Student: The target is a tail assembly chaperone from Roseobacteraceae, and its site is a mostly helical surface that mixes hydrophobic, polar and charged side chains. The binder is a nanobody, numbered sequentially rather than by an antibody scheme.

Target: MDLNQLDMAEYAAAGAVLEVRHPATDEILMGDDKKPMTITLLGADSPAFKRAVQDIQAANQKRKNVSPAEQERNTVNALARATVGWSDNWTWDGQPFPYSPENCRRLYSERPWTRTQVDEFIADRANFFVKA

Starting binder: QVQLQESGGGLVQAGGSLRLSCAASGRTSNIYTMGWFRQAPGKEREFVAAVRLSDGRTYNADSVKGRFTISRDNAKNTVSLQMNSLKPEDTAVYYCAALDLSLFIASLFQYWGQGTQVTVSS

Modelled complex:
Amino acid sequence: MDLNQLDMAEYAAAGAVLEVRHPATDEILMGDDKKPMTITLLGADSPAFKRAVQDIQAANQKRKNVSPAEQERNTVNALARATVGWSDNWTWDGQPFPYSPENCRRLYSERPWTRTQVDEFIADRANFFVKA
Amino acid sequence: QVQLQESGGGLVQAGGSLRLSCAASGRTSNIYTMGWFRQAPGKEREFVAAVRLSDGRTYNADSVKGRFTISRDNAKNTVSLQMNSLKPEDTAVYYCAALDLSLFIASLFQYWGQGTQVTVSS
């Protein structure tokens, strides 16, 4: 194996698609169009995610004490920085729920089970490595 | 929402051993990583060791590798830090901490205990 073929930061930056699963049954969630509900993610090795973590670290150094609620927001913001979009079939309260940075932070804050799946997905390098 | 309680600190002679324990209570279902940090007088708090609760993977600071071992007991929601070959430089307040991520990111530890003093005399 040539190490030039194992640039994991490049694979992580290319992104990959998570098919979101029901938090209790583990079945793939389907939109009204009968297609999977998906989130497109960068991996943990990606420059964008590493910059998000660095930004949080720098901000925390200015504030000797960071509350649990502030760290939860930091976690949501870091995972949102790794999120580049989701499928067009998301709804919330009967209305379309399109991807936006604000909607992403809302999803991860108000439905924490979504960010558990996102966390596990971006941490696993196998999800971003594309085999020939 | 999550409470962490350390125990096991105290005074020990250089070369000795000490075992710290940390019990987690409250809403622990979202805690995926637990660990230990320490802070000596006049120094910044530094990472010591952590364990991922799902699979037991451990992370250790270079300064304690080979001397400190972190372990978990998921049934009791506890983690322990076995500290061997203690040096005066290990003197610090040791804090238990918990992280709501399976990714290990030291800067994102969310919950903290009150700390337990470890003093290593020469």
């Amino acid at each position: 194996m040539d190490l030039n073929q194992l640039d994991m930061a490049e694979y992580a930056a290319a992104g990959a698609v998570l098919e979101v699963r029901h938090p209790a049954t583990d079945e793939i969630l389907m939109g009204d169009d009968k297609k999977p509900m998906t989130i497109t993610l960068l991996g943990a090795d990606s420059p964008a995610f590493k910059r998000a973590v660095q930004d949080i670290q720098a901000a925390n150094q200015k504030r000797k004490n960071v509350s649990p609620a502030e760290q939860e927001r930091n976690t949501v913001n870091a995972l949102a920085r790794a999120t580049v979009g989701w499928s067009d079939n998301w709804t919330w309260d009967g209305q379309p729920f399109p991807y936006s940075p604000e909607n992403c932070r809302r999803l991860y804050s108000e439905r924490p089970w979504t960010r558990t799946q996102v966390d596990e997905f971006i941490a696993d390098r196998a999800n971003f490595f594309v085999k020939a | 929402q999550v409470q962490l309680q350390e125990s096991g600190g105290g005074l020990v002679q250089a070369g000795g051993s000490l075992r710290l324990s940390c019990a987690a209570s409250g809403r622990t279902s979202n805690i995926y990583t637990m660990g230990w940090f320490r802070q000596a007088p006049g120094k910044e708090r530094e990472f010591v060791a952590a364990v991922r609760l799902s699979d037991g993977r451990t992370y250790n600071a270079d300064s304690v590798k080979g001397r400190f071992t972190i372990s978990r007991d998921n049934a009791k929601n506890t983690v322990s830090l076995q500290m061997n070959s203690l040096k005066p430089e290990d003197t610090a307040v040791y804090y238990c901490a918990a992280l709501d991520l399976s990714l290990f990111i030291a800067s994102l530890f969310q919950y903290w205990g009150q700390g337990t003093q470890v003093t290593v005399s020469s």

How do they meet?

Tutor: Through the binder's CDR3 loop. Its Leu101, Leu103, Ile105 and Leu108 rest against the target's helices, while Ser102, Ser107, Gln110 and parts of the loop's backbone supply hydrogen bonds. All the structures and outcomes here are computed predictions, untested by experiment. Each candidate is compared with the parent, the best design so far.

Student: Suppose L101F is introduced into the binder. What happens to its binding?

Tutor: It is predicted to weaken greatly. Leu101 lies against the target's Thr75 and Asp119, but with phenylalanine there, no reliable bound arrangement emerges. The rigid ring may fit poorly where the branched leucine sits.

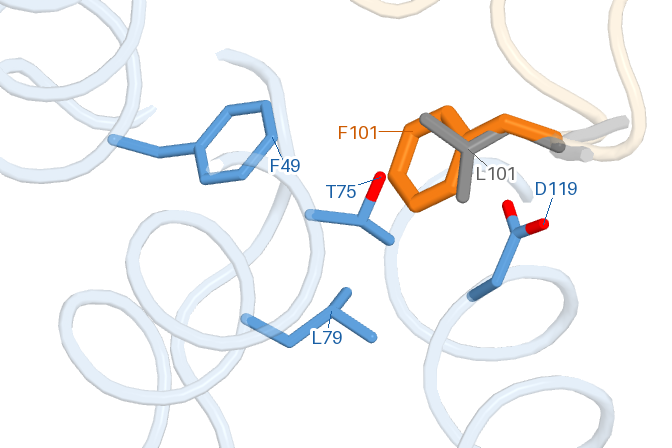
L101F is shown near target Phe49, Thr75, Leu79 and Asp119, with the old side chain gray, the new one orange and the target's residues blue. In every panel, a dashed line is a polar contact in that particular model; the text goes by what most predictions agree on, which may be fewer bonds.

Student: Tell me if S107V compromises binding.

Tutor: It doesn't; predicted binding is far stronger. Ser107 touches the target's Gln57 and makes backbone hydrogen bonds to Asn60 and Gln71. Valine keeps the Gln71 bond and nestles against Ile56, Gln57 and Asn60. The added nonpolar contact plausibly outweighs losing the Asn60 bond and another between the binder's Ser102 side chain and target Asp119. This candidate becomes the parent.

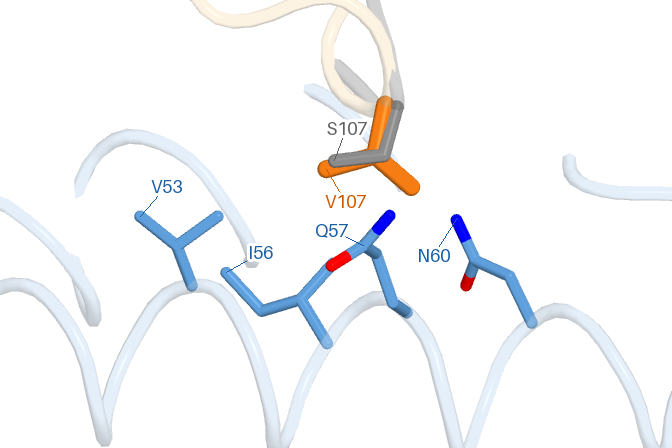
S107V is shown with target Val53, Ile56, Gln57 and Asn60.

Student: Does L103F reduce binding to the target?

Tutor: Yes, it sharply reduces predicted binding. Leu103 sits among the target's Phe49, Ile122 and Ala123, with its backbone hydrogen-bonded to Asp119. The phenylalanine candidate cannot be placed with confidence, which suggests that this hydrophobic patch is selective about shape.

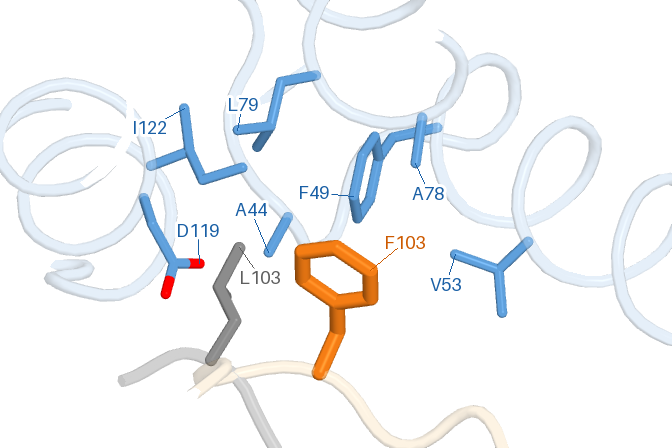
L103F is shown amid target residues including Phe49, Val53, Leu79 and Ile122.

Student: Suppose L101F goes into the parent that now carries Val107. What happens?

Tutor: Binding is again expected to be much weaker. Leucine's contacts with target Thr75 and Asp119 give way to an uncertain placement, so Val107 does not appear to compensate for this replacement.

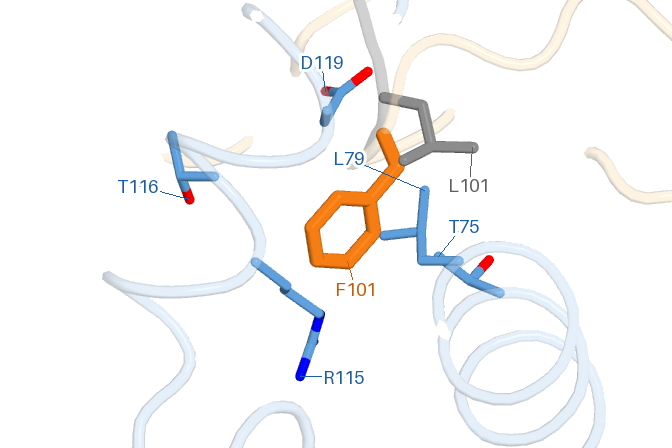
L101F is laid onto the earlier design's pose, near target Thr75, Leu79, Arg115, Thr116 and Asp119.

Student: Tell me if Q110H compromises binding.

Tutor: Yes, modelled binding is badly compromised. Gln110 lies against the target's Pro68 and Gln71 and hydrogen-bonds to the Pro68 backbone. Histidine only grazes Pro68 and Glu72, and the binder's neighboring Tyr111 loses its own contact with Pro68. The ring probably cannot reproduce the reach of glutamine's flexible amide side chain.

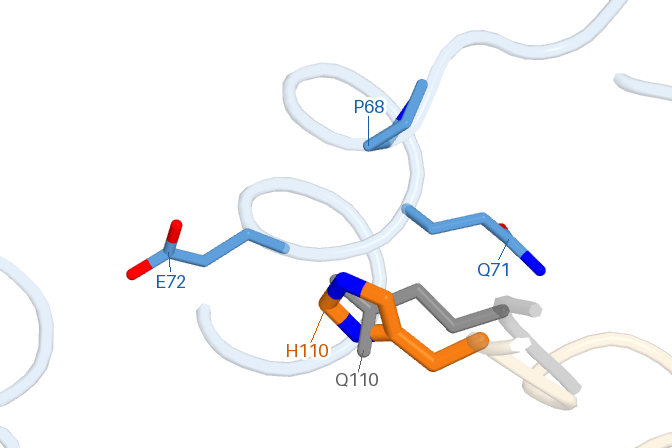
Q110H is shown with target Pro68, Gln71 and Glu72.

Student: Does Y32R, in CDR1, reduce binding?

Tutor: No, it increases predicted binding. Tyr32 rests on the target's Thr116, whereas arginine just brushes Thr116, Asp119 and Glu120. A positive charge may suit that acidic neighborhood, although such light contacts do not establish the cause. Arg32 joins Val107 in the parent.

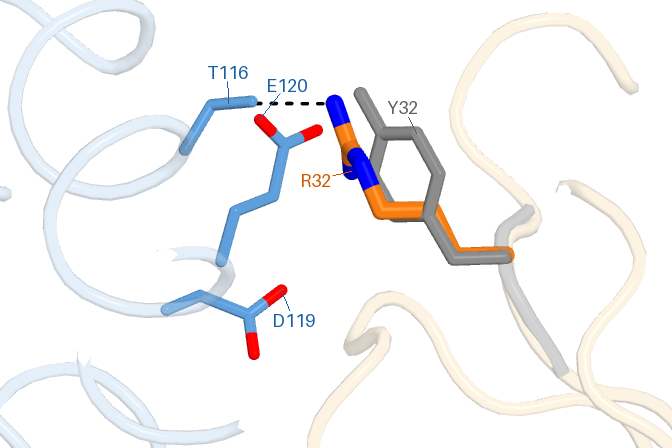
Y32R is shown with target Thr116, Asp119 and Glu120.

Student: Suppose L108A is introduced in CDR3. What happens to binding?

Tutor: It is predicted to fall steeply. Leu108 spans the target's Ile56, Asn74 and Thr75, while alanine scarcely reaches Gln71 and Thr75. Elsewhere, the binder's Ile105 loses target Phe49 and Val53, and the backbone bond of binder Val107 moves from Gln71 to Asn74. Despite some new contacts nearby, the loop seems to need leucine's bulk to stay seated.

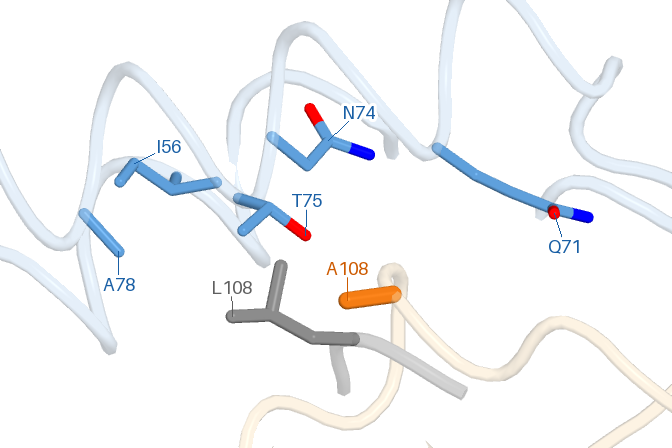
L108A is shown with target Ile56, Gln71, Asn74, Thr75 and Ala78.

Student: Tell me if L101H compromises binding.

Tutor: Yes, severely, according to the prediction. Where leucine meets target Thr75 and Asp119, histidine leaves the binder without a dependable position. A flat, polar ring is presumably a poor substitute for an aliphatic side chain here, even with an acidic residue close by.

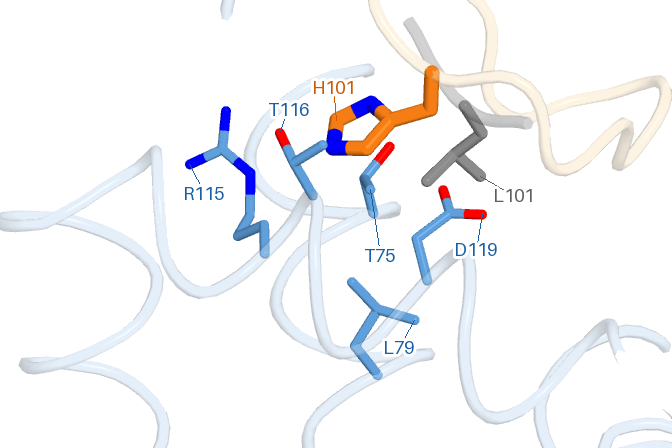
L101H is shown with target Thr75, Leu79, Arg115, Thr116 and Asp119.

Student: Does R32K reduce binding to the target?

Tutor: Yes, it reduces computed binding. Lysine replaces arginine's glancing contacts with a salt bridge to target Glu120. Meanwhile, the binder's Leu108 gains a backbone bond to Gln71 but loses contact with Ile56. That loss may matter, or arginine's broader charged group may suit the patch better; the contacts leave it open. A new salt bridge does not guarantee a better design, and Arg32 stays.

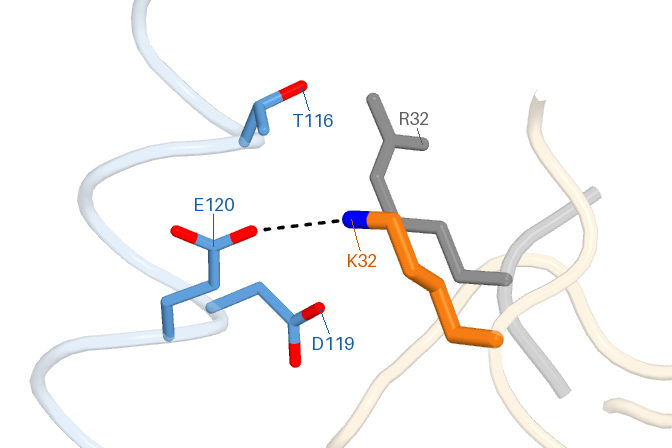
R32K is shown with target Thr116, Asp119 and Glu120.

Student: Suppose the binder carries L101P. What happens then?

Tutor: Binding is expected to weaken drastically, and no convincing complex emerges. Proline lacks the reach that lets leucine meet target Thr75 and Asp119. It also restricts the backbone and removes an amide hydrogen, which could distort CDR3.

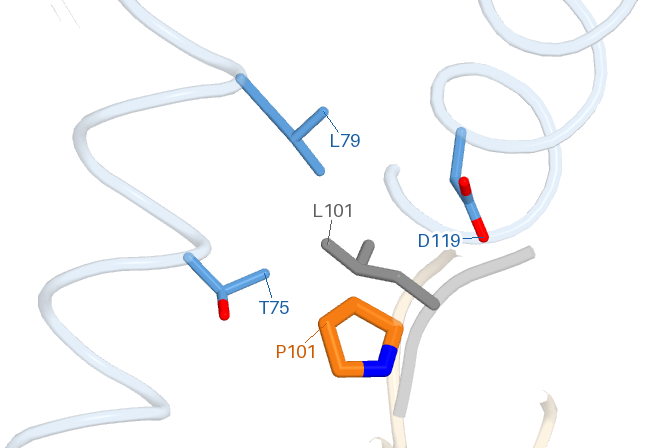
L101P is laid onto the earlier design's pose, near target Thr75, Leu79 and Asp119.

Student: Tell me if I105S compromises binding.

Tutor: Yes, predicted binding suffers heavily. Ile105 covers the target's Phe49 and Val53, and with serine the binding arrangement becomes uncertain. A small hydroxyl-bearing side chain probably offers too little to those two hydrophobic residues.

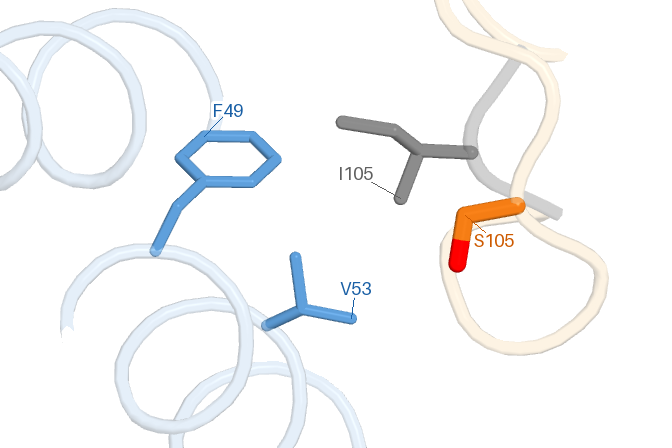
I105S is shown with target Phe49 and Val53.

Student: Does S102N reduce binding?

Tutor: Yes, modelled binding drops a long way. In this parent, Ser102 bonds to target Asp119 through its backbone alone. Asparagine keeps that bond and adds one from its side chain, and the binder's Leu108 gains a backbone bond to Gln71. However, binder Ile105, Leu108 and Gln110 lose their packing against target Phe49, Ile56 and Gln71, respectively. The extra hydrogen bonds seem to come at the cost of the loop's overall fit.

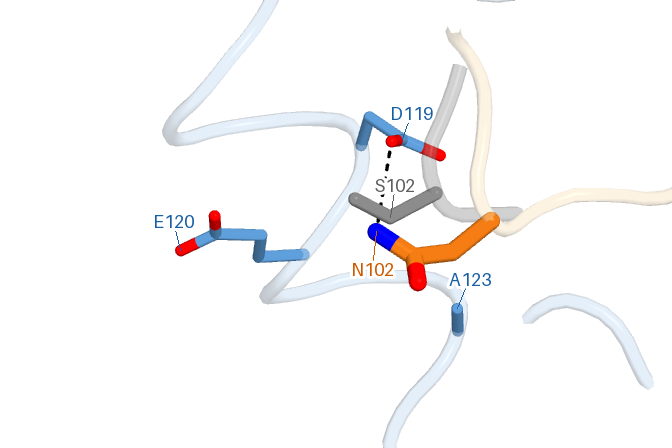
S102N is shown with target Asp119, Glu120 and Ala123.

Student: Suppose L103K is introduced. What happens to binding?

Tutor: It is predicted to be far weaker, with no trustworthy placement on the target. Lysine brings a charge to the spot where leucine meets target Phe49, Ile122 and Ala123, and burying it is likely costly. Together with the phenylalanine result, this suggests that both shape and nonpolar character matter.

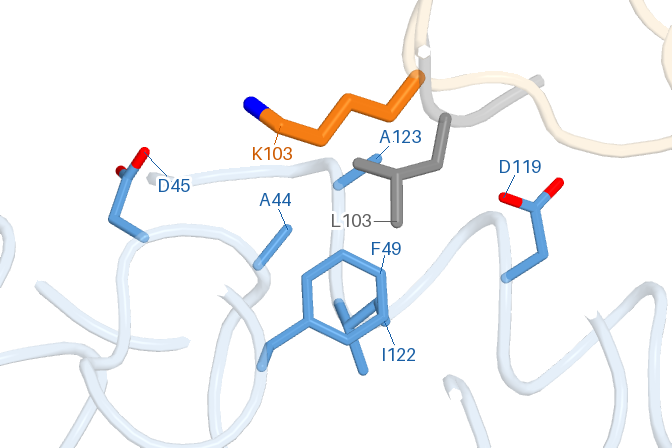
L103K is shown amid target residues including Asp45, Phe49, Asp119, Ile122 and Ala123.

Student: Tell me if L101W compromises binding.

Tutor: Yes, the computed loss is large. Leucine's fit against target Thr75 and Asp119 is replaced by no well-defined interface. Tryptophan may simply be too bulky, in keeping with the smaller rings at this position.

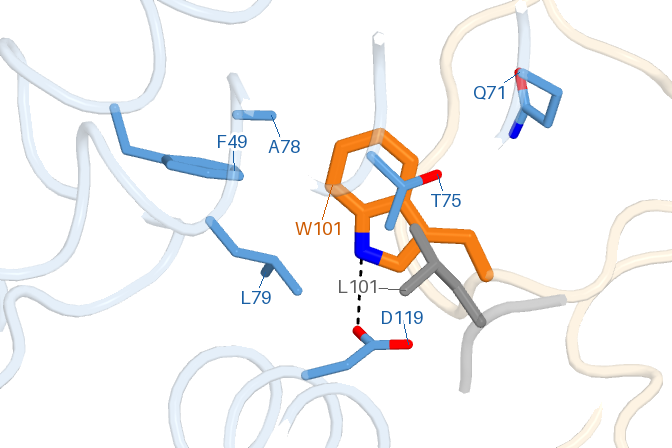
L101W is shown amid target residues including Phe49, Thr75, Leu79 and Asp119.

Student: Does V107Y reduce binding to the target?

Tutor: Yes, it greatly reduces expected binding. In the current parent, Val107 touches target Ile56 and Gln57 and has a backbone bond to Gln71. Tyrosine retains all of these and reaches Asn60, but the binder's Leu108 loses Ile56. The large ring may gain its contact at its neighbor's expense, so Val107 stays.

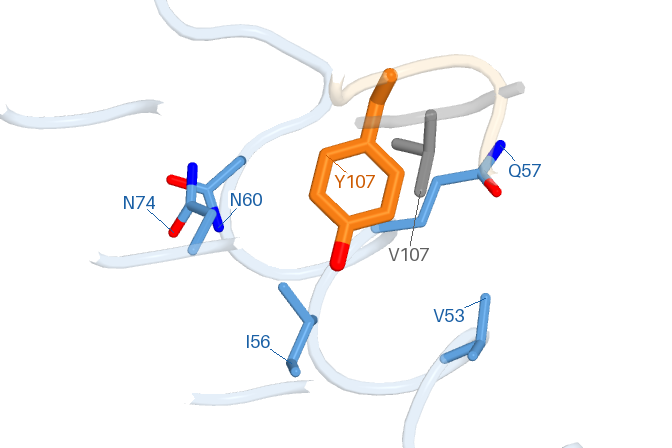
V107Y is shown with target Val53, Ile56, Gln57, Asn60 and Asn74.

Student: Suppose N30I is introduced in CDR1. What happens?

Tutor: Little change in binding is predicted. Neither asparagine nor isoleucine makes lasting contact with the target, which probably explains the indifference. The parent keeps Asn30.

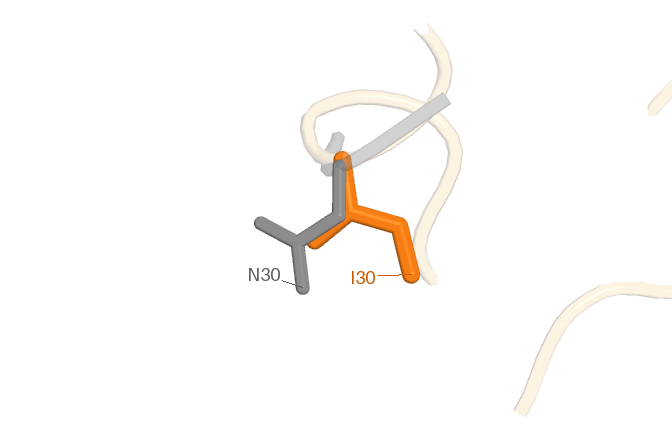
N30I is shown with no target residue close enough to be drawn.

Student: Tell me if L101V compromises binding.

Tutor: Yes, predicted binding is much poorer. Valine still touches the target's Asp119 but loses leucine's contact with Thr75. It is shorter and branches closer to the backbone, so it apparently cannot span the two, although it is just as aliphatic.

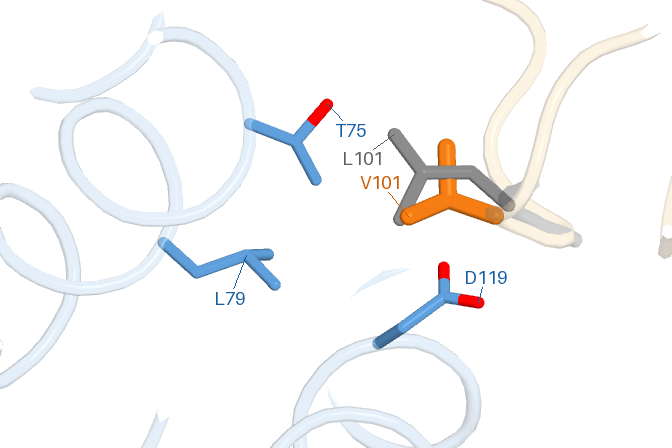
L101V is shown with target Thr75, Leu79 and Asp119.

Student: Which design is best overall?

Tutor: The one carrying Y32R/S107V, which is predicted to bind far better than the start. Its interface is modelled with confidence, although Arg57 in the binder's CDR2 sits near the target's Arg125, a possible source of repulsion.

Final binder: QVQLQESGGGLVQAGGSLRLSCAASGRTSNIRTMGWFRQAPGKEREFVAAVRLSDGRTYNADSVKGRFTISRDNAKNTVSLQMNSLKPEDTAVYYCAALDLSLFIAVLFQYWGQGTQVTVSS

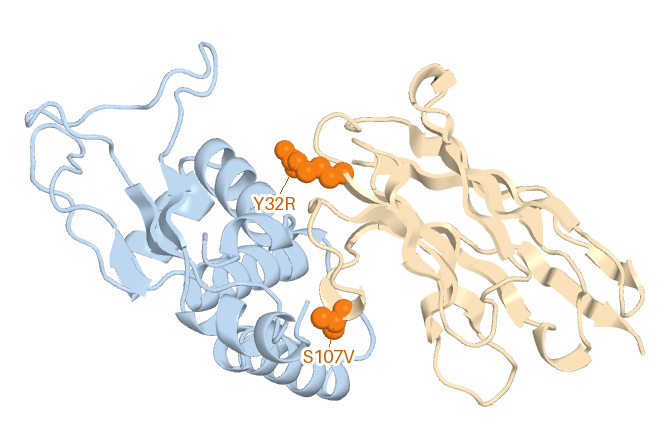
The whole final complex is shown with the target pale blue, the binder pale orange and the Y32R/S107V side chains as orange spheres.

Student: What does this target want from a binder?

Tutor: The predictions favor a CDR3 with closely fitted aliphatic side chains. Binder Leu101 spans target Thr75 and Asp119; Leu103 meets Phe49, Ile122 and Ala123; Ile105 covers Phe49 and Val53; and Leu108 lies across Ile56, Asn74 and Thr75. At binder position 107, compact valine suits target Ile56 and Gln57 better than serine or tyrosine does.

Around that core, they favor backbone hydrogen bonds to target Asp119 and Gln71, with the binder offering a small serine at 102, glutamine at 110 and arginine at 32 beside the acidic patch. They argue against rings at 101, 103 and 107, a charge at 103, shorter side chains at 101, 105 and 108, and new polar contacts that come with a loss of hydrophobic packing.